Interviewer: The target is ACR from Rhodobacterales, possibly just one domain of it: MLPFANFAQANCPKTDFIISGSWGDAAFKVALARTPEQRNRGLMFVTDLPDQSGMLFIYPNPQSVSFWMKNTPLGLDMLFIDEGGIVQRVKHSATPFSTELIDGGSDIQYVLEVAAGSAAKYGISKGDRSAHPSIGPDADPRCDGF

The starting design is a 94-residue minibinder: MLTPEERAELRRRLSETVRNSPLRSPEEKAEDLRELAAAPQDPYAPGSGPYDGPESYLPDPDLSPEQRREYVAKLARVASESIERVARERLERQ

Co-folded model of the target and the binder:
């Protein structure tokens, strides 16, 4: 018997997050927040976010979510996305350092945080569709990091 | 982690930015100030995890008192710039 097992662990593919609507497509490079610790930290203390970059929060199941801007110096837009990858709510321009809870709604499994103003720039709204290896019933199992 | 005193100072500076904003209507100011004054309600425990971005964003526990003041001032500047940038972009779209 070998001293260690073959690990089939593969990283979640690093591809852009794509969001699509009647206005066309937009792509964002995303860091993933998959664990409770990663999600709780989010973009806290981040002072620079490259253009067309963001953070994709991934929950193990659809649930009610609330977000805040605690310890967060950059203003953000937040897209609350259901298990099928459909945008259900957009919070525009969340206020830096606010500790007021932002209600994302129920049946949310993914949240995208991007620089404030990004959603308005493209016209992103409820009903728009997202695509990423982490999203949907056919999500890549390597993105299940739960 | 920020101390309660540091959080209060950041809140004070950001509130001043909002109050003095030439780019916000009275209604927008009131909403922003209400959000900044909200008492913390934390349904999530703070945590940390890997972020694939630059490491320069995290407070170093070994910072001197002067370095810590400079870091807090940087956070305040970034946040104030972000608040006003959003207001400018909103007006340009009108």
């Amino acid at each position: 018997m070998l001293p260690f097992a073959n690990f089939a662990q593969a990283n979640c593919p690093k591809t852009d997050f794509i969001i699509s609507g009647s206005w066309g497509d937009a792509a964002f490079k995303v860091a993933l927040a998959r664990t409770p610790e990663q999600r709780n930290r989010g973009l806290m203390f981040v002072t620079d976010l490259p253009d067309q970059s963001g953070m994709l929060f991934i929950y193990p199941n659809p649930q009610s979510v609330s977000f805040w801007m605690k310890n967060t110096p950059l203003g953000l837009d937040m897209l609350f996305i259901d298990e099928g990858g459909i945008v259900q709510r957009v919070k525009h321009s969340a206020t830096p350092f606010s500790t007021e809870l932002i209600d994302g709604g129920s049946d949310i499994q993914y949240v995208l945080e991007v620089a404030a103003g990004s959603a308005a720039k493209y016209g992103i709204s409820k009903g728009d569709r997202s695509a990423h290896p982490s999203i949907g019933p056919d999500a890549d199992p390597r993105c299940d990091g739960f | 982690m920020l101390t309660p005193e540091e959080r209060a100072e950041l809140r004070r500076r950001l509130s001043e930015t909002v109050r003095n904003s030439p780019l916000r209507s009275p209604e927008e100011k009131a909403e922003d100030l209400r959000e900044l004054a909200a008492a913390p309600q934390d349904p999530y425990a703070p945590g940390s995890g890997p972020y694939d971005g630059p490491e320069s964003y995290l407070p170093d526990p070994d910072l001197s008192p002067e370095q810590r003041r400079e870091y807090v001032a940087k956070l305040a500047r970034v946040a104030s710039e972000s608040i006003e940038r959003v207001a400018r972009e909103r007006l340009e779209r009108q």

Where do they meet?

Designer: Mostly on the target's loops, around F45 and T47, P73 to G75, and S93 to E100. The binder lays its third helix across them, with further contacts from its other helices and its loops. Every structure and binding effect here is computed, not measured.

Interviewer: Round one is L75E. The binder's L75, in the third helix, rests against the target's F45, P73 and F97. If I drop this mutation, do I miss a better binder?

Designer: No, drop it; predicted binding declines sharply. The variant finds no reliable placement, probably because glutamate brings a charge into a hydrophobic patch.

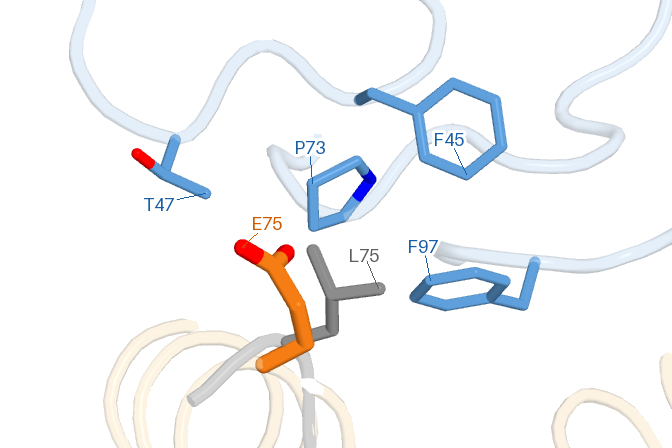
L75E overlaid on the earlier pose, with the old side chain gray, the new one orange, and target F45, T47, P73 and F97 blue. Here and below, any dashes link polar atoms that lie close in one sampled model; only those that persist from model to model count as bonds in the text.

Interviewer: The binder's L2, in a loop, also touches target F45. Does L2Y favour or disfavour binding?

Designer: It disfavours binding in the prediction, and the binder's position becomes uncertain. Tyrosine's larger, rigid ring may not fit where leucine does.

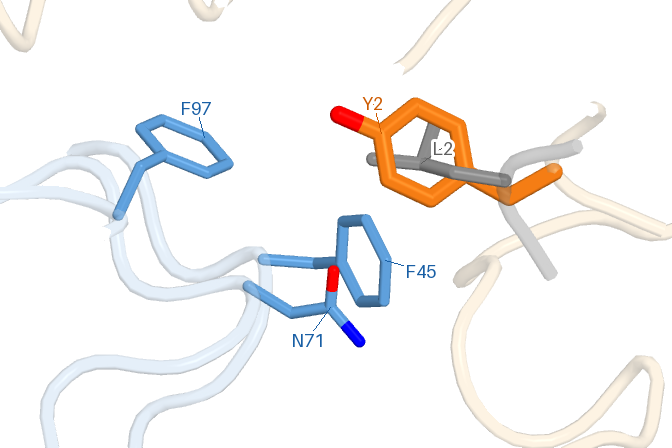
L2Y with target F45, N71 and F97.

Interviewer: In the binder's third helix, V86 leans on target S93. Does V86L weaken or strengthen binding?

Designer: It weakens predicted binding. There is no dependable pose to inspect, but leucine's extra reach may crowd a spot that accommodates valine.

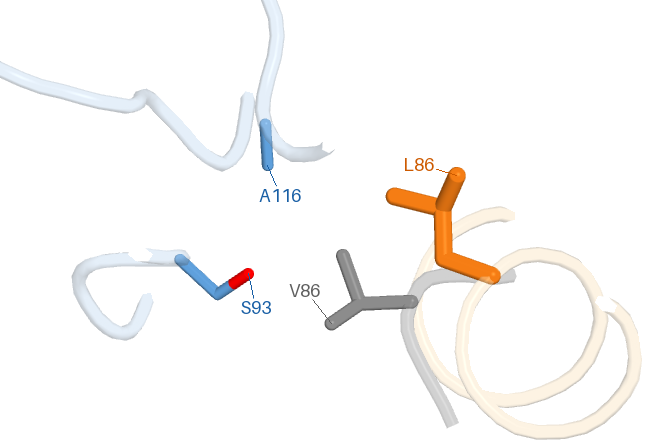
V86L laid onto the earlier pose, near target S93 and A116.

Interviewer: L75N returns to the binder leucine beside target F45, P73 and F97. Would skipping it cost me a better binder?

Designer: No, binding is expected to decline, again without a settled pose. Neutral asparagine loses as well as glutamate, which suggests that this position needs a hydrophobic side chain and that charge is only part of the problem.

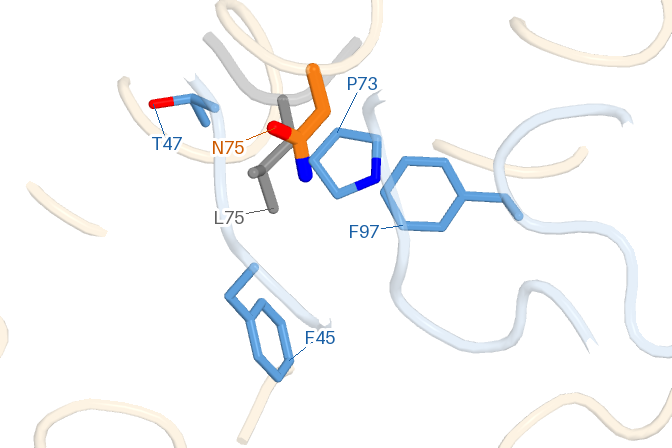
L75N laid onto the earlier pose, with target F45, T47, P73 and F97.

Interviewer: Comment on L36S, in the binder's second helix, where the leucine contacts target T95.

Designer: It strongly disfavours modelled binding and leaves no convincing arrangement. Small, polar serine probably cannot replace leucine's packing. The starting sequence is still the working design.

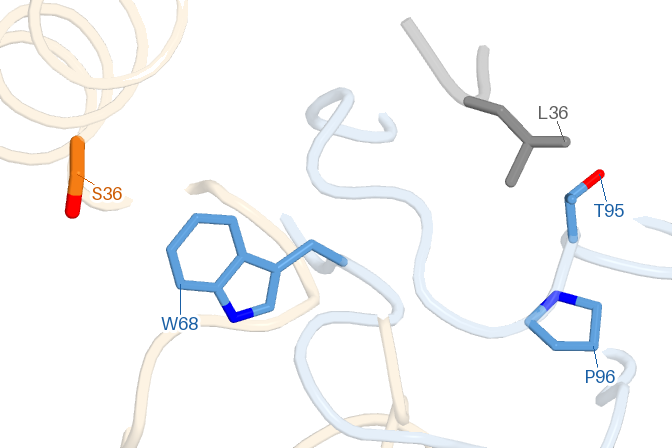
L36S overlaid on the earlier pose, with target W68, T95 and P96.

Interviewer: The binder's loop residue Q41 only grazes target W68, T99 and L101. Does Q41P weaken or strengthen binding?

Designer: It greatly strengthens predicted binding and joins the working design. Proline nestles against target W68 and L101, and the pose shifts. Binder I83 gains contact with target T95, and binder R90 hydrogen-bonds to the target's S93 backbone. Binder L75 leaves target F97, and binder R85 loses its hydrogen bond to the target's A116 backbone. Proline's nonpolar ring plausibly suits tryptophan and leucine better than an amide does, and it may also stiffen the loop.

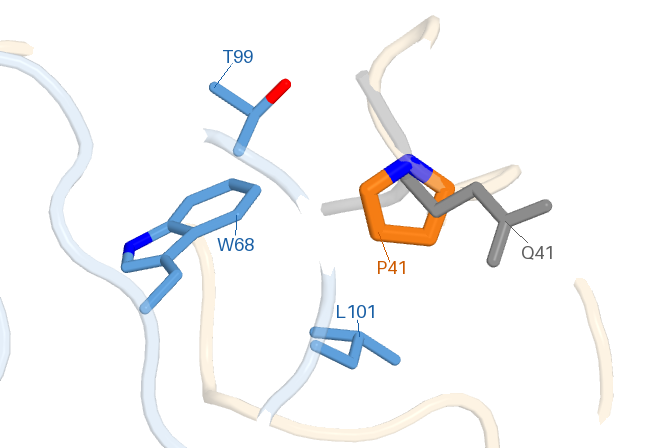
Q41P with target W68, T99 and L101.

Interviewer: L10, in the binder's first helix, sits against target F97. I'm tempted to drop L10I. Would I miss a better binder?

Designer: Yes, keep it; it is predicted to bind far better, so the working design now carries Q41P and L10I. Isoleucine still touches target F97. Elsewhere, binder R93 gains a hydrogen bond to target S93, while binder R90 loses its bonds to target S93 and T95. Branching nearer the backbone may fit the aromatic ring better, though the contacts don't explain so large a gain.

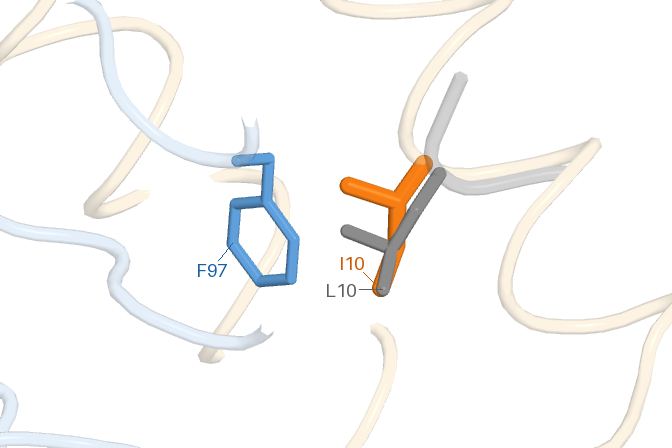
L10I beside target F97.

Interviewer: E35, in the binder's second helix, hydrogen-bonds to target T95 and S98 but lies against the like-charged target E100. Is E35Y favourable or unfavourable?

Designer: Strongly unfavourable for computed binding. Tyrosine touches target T95 and E100 and makes a backbone hydrogen bond with S98, but glutamate's original bonds are gone. Their loss may outweigh any relief from repulsion.

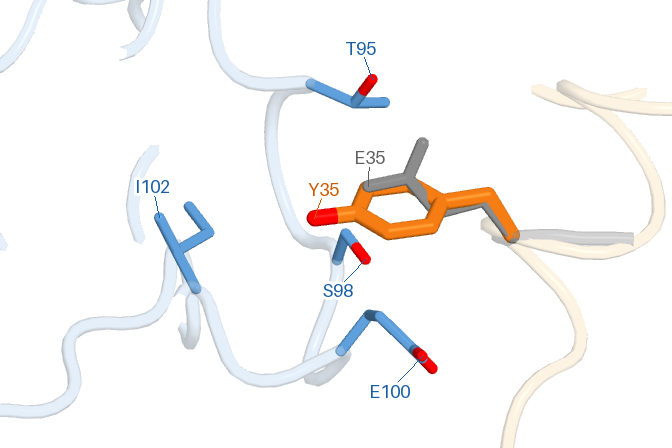
E35Y with target T95, S98, E100 and I102.

Interviewer: E35D shortens that same binder side chain, the partner of target T95 and S98, while keeping its charge. Weaker or stronger?

Designer: Much weaker, as modelled. Aspartate still hydrogen-bonds to both and stays near target E100, while binder R93 loses its bond to target S93. Having the same charge and partners seems insufficient, so glutamate's length may matter.

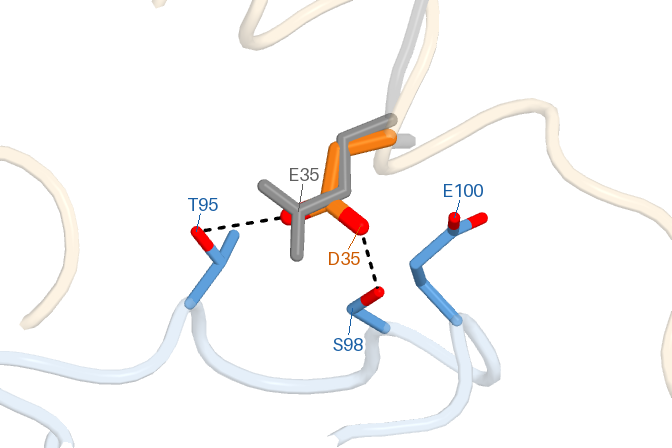
E35D with target T95, S98 and E100.

Interviewer: The binder's R93, at the end of the third helix, touches target H92 and A120 and hydrogen-bonds to target S93. Would omitting R93I mean missing a better binder?

Designer: No, predicted binding declines. Isoleucine keeps no lasting contact with the target, presumably because it lacks arginine's reach and hydrogen-bond donors.

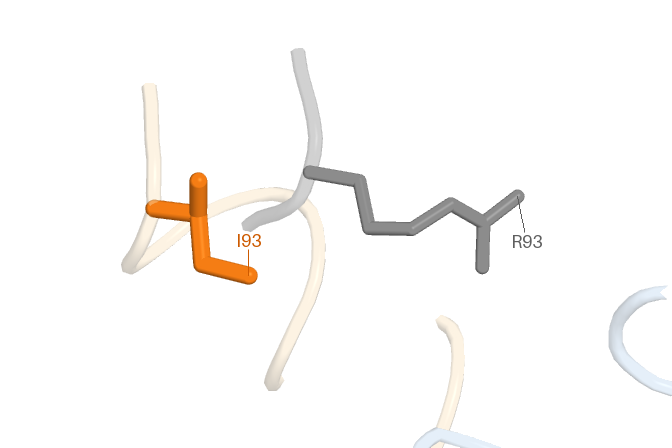
R93I with the old binder laid onto the new pose and no target residue close enough to draw.

Interviewer: Y71, in the binder's third helix, hydrogen-bonds to the backbone of target F45. Does Y71H favour or disfavour binding?

Designer: It disfavours modelled binding. The pose shifts, and histidine only brushes target F45. Its shorter side chain probably cannot span the distance that tyrosine covers with its hydroxyl.

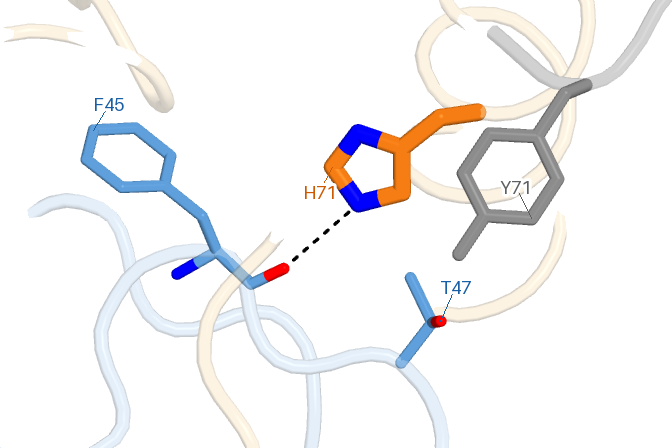
Y71H near target F45 and T47, with the old binder overlaid on the new pose.

Interviewer: Along that helix, binder I83 lies against target T95 and P96. Does I83D weaken or strengthen binding?

Designer: It greatly weakens predicted binding. The binder takes a different pose, in which aspartate has no stable target partner. A short, charged group is likely a poor match for proline's ring and threonine's methyl group.

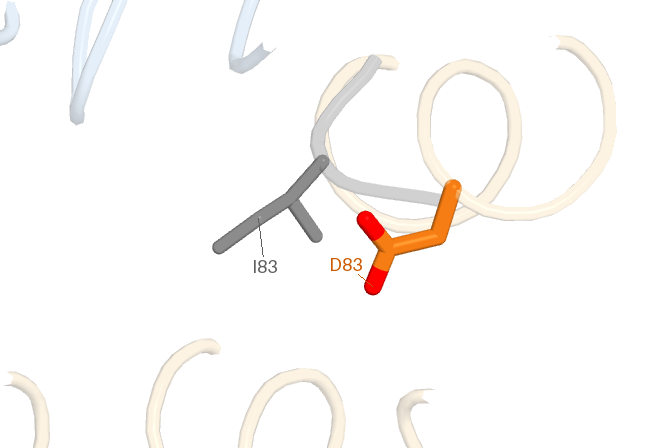
I83D with the old binder on the new pose and no target residue within drawing range.

Interviewer: The binder's R90, also in the third helix, now only skims target S93 and T95. Do I lose a better binder by dropping R90H?

Designer: No, computed binding falls steeply. Histidine makes no consistent target contact, and binder E35 loses some packing against target S98 and E100. Arginine's faint contacts don't readily explain the size of the loss.

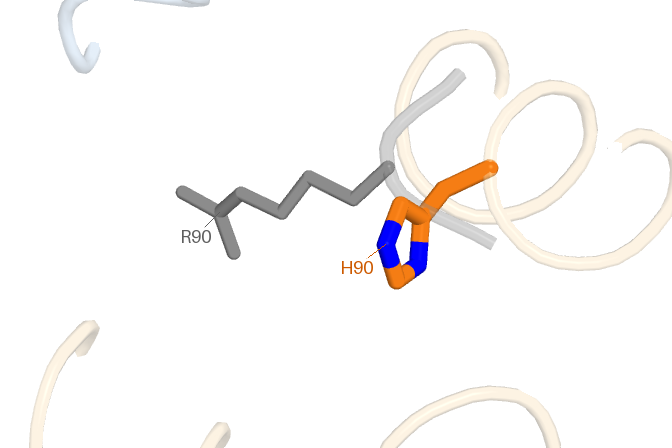
R90H with the old binder overlaid on the new pose and no target residue near enough to show.

Interviewer: The binder's loop residue E55 touches target N40 and R41, with a backbone hydrogen bond to the latter. Comment on whether E55Y favours or disfavours binding.

Designer: It does neither; predicted binding is about the same, and the working design keeps glutamate. Tyrosine lies against target E37 and N40 and preserves the backbone bond, which may be why the side chain matters little.

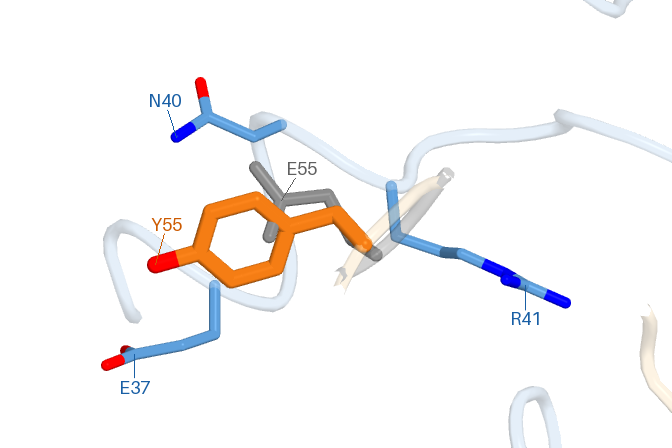
E55Y with target E37, N40 and R41.

Interviewer: P40, in a binder loop, rests on target T99. Does P40I weaken or strengthen binding?

Designer: It weakens binding in the prediction. The pose shifts, isoleucine meets target F45 instead, and binder I83 leaves target T95. Proline may be holding the loop in a useful shape.

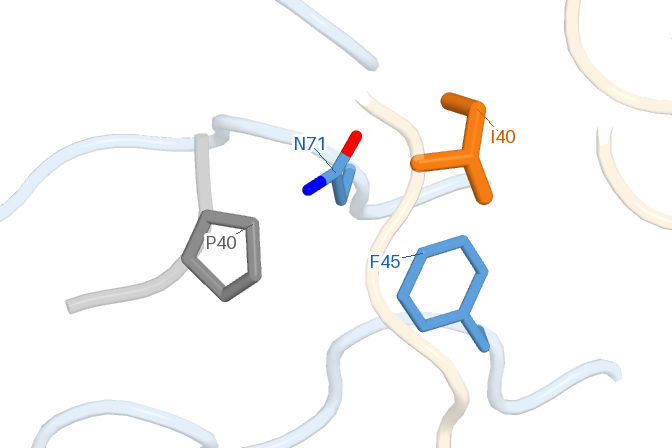
P40I near target F45 and N71, with the old binder laid onto the new pose.

Interviewer: A79, in the binder's third helix, sits against target P73 and F97. If I leave out A79L, do I miss a better binder?

Designer: No, expected binding drops sharply, and no trustworthy pose emerges. The patch is hydrophobic, but the helix probably lies too close to it to leave room for leucine.

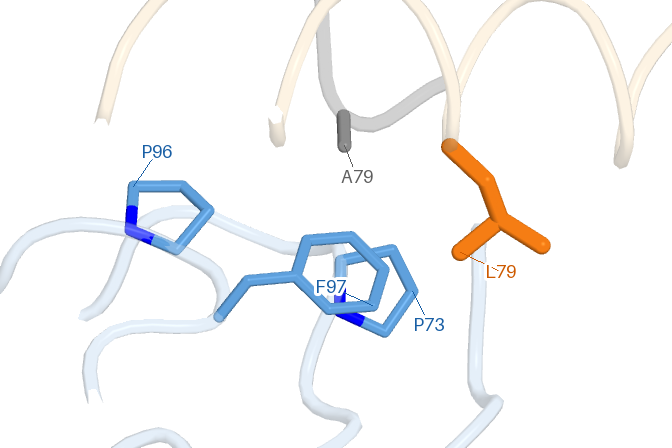
A79L with target P73, P96 and F97.

Interviewer: The binder's loop residue D42 has no persistent target contact. Does D42A favour or disfavour binding?

Designer: Neither, as computed, so the working design keeps aspartate. Alanine doesn't engage the target either, consistent with a position outside the interface.

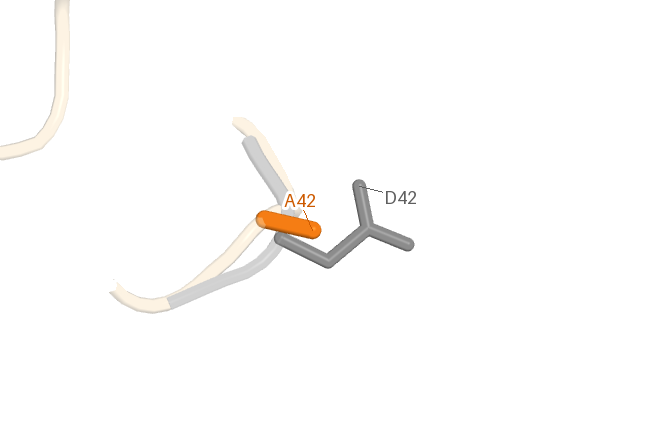
D42A, with no target residue close enough to draw.

Interviewer: E35H revisits the binder glutamate that bonds to target T95 and S98 beside E100. Does binding weaken or strengthen?

Designer: It weakens greatly in the prediction. Histidine touches target E100, and the hydrogen bonding moves to target T99 through the backbone. The pose shifts, and binder P41 and P50 lose target W68. Taken with tyrosine and aspartate, this suggests that the position needs both glutamate's carboxylate and its reach.

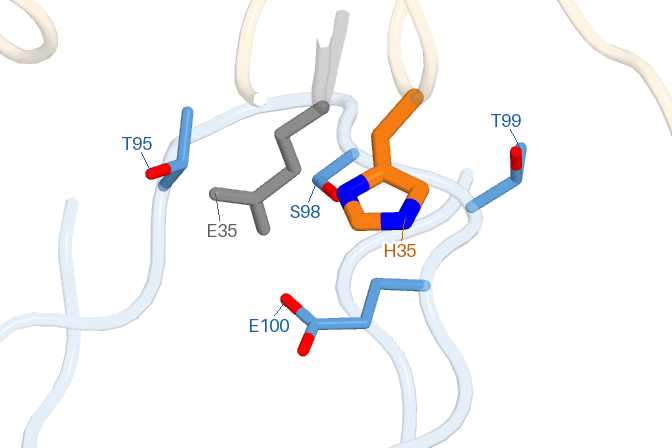
E35H with target T95, S98, T99 and E100.

Interviewer: V78, in the binder's third helix, contacts target T47 and P73. Would dropping V78S mean missing a better binder?

Designer: No, drop it; predicted binding is far worse. Serine still touches target T47 and hydrogen-bonds to its backbone, but loses P73. The pose shifts, and binder P41 leaves target W68 and L101. The new bond apparently cannot repay the lost nonpolar packing.

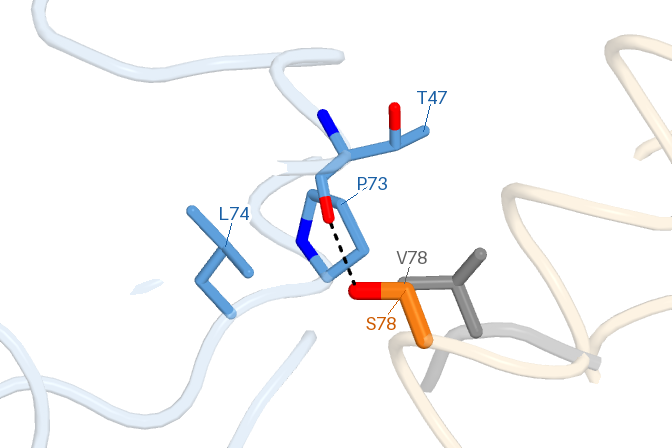
V78S with target T47, P73 and L74.

Interviewer: Which design comes out best overall?

Designer: The one carrying Q41P and L10I. It is predicted to bind far better than the start, with a confidently modelled interface: MLTPEERAEIRRRLSETVRNSPLRSPEEKAEDLRELAAAPPDPYAPGSGPYDGPESYLPDPDLSPEQRREYVAKLARVASESIERVARERLERQ

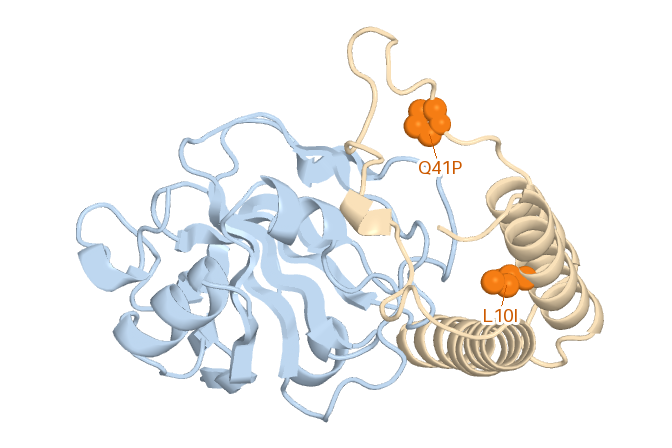
The final complex, with the target pale blue, the binder pale orange, and the Q41P and L10I side chains as orange spheres.

Interviewer: So what does this target want from a binder?

Designer: The predictions favour closely fitted nonpolar side chains over the target's F45, P73, P96 and F97. On the binder, that means L2, I10, L75, V78 and I83, with a small alanine at 79 and a compact valine at 86. They also favour keeping binder L36, and prolines at 40 and 41 facing target T99, W68 and L101.

The favoured polar contacts appear to depend on reach: binder E35 to target T95 and S98, binder Y71 to the target's F45 backbone, and binder R93 to target S93. Binder R90 is worth keeping despite its light contact, whereas positions 55 and 42 each tolerate the one replacement tried.

The predictions argue against putting polar or charged groups at the hydrophobic contacts, adding bulk at binder positions 2, 79 or 86, and shortening the side chains that make those hydrogen bonds.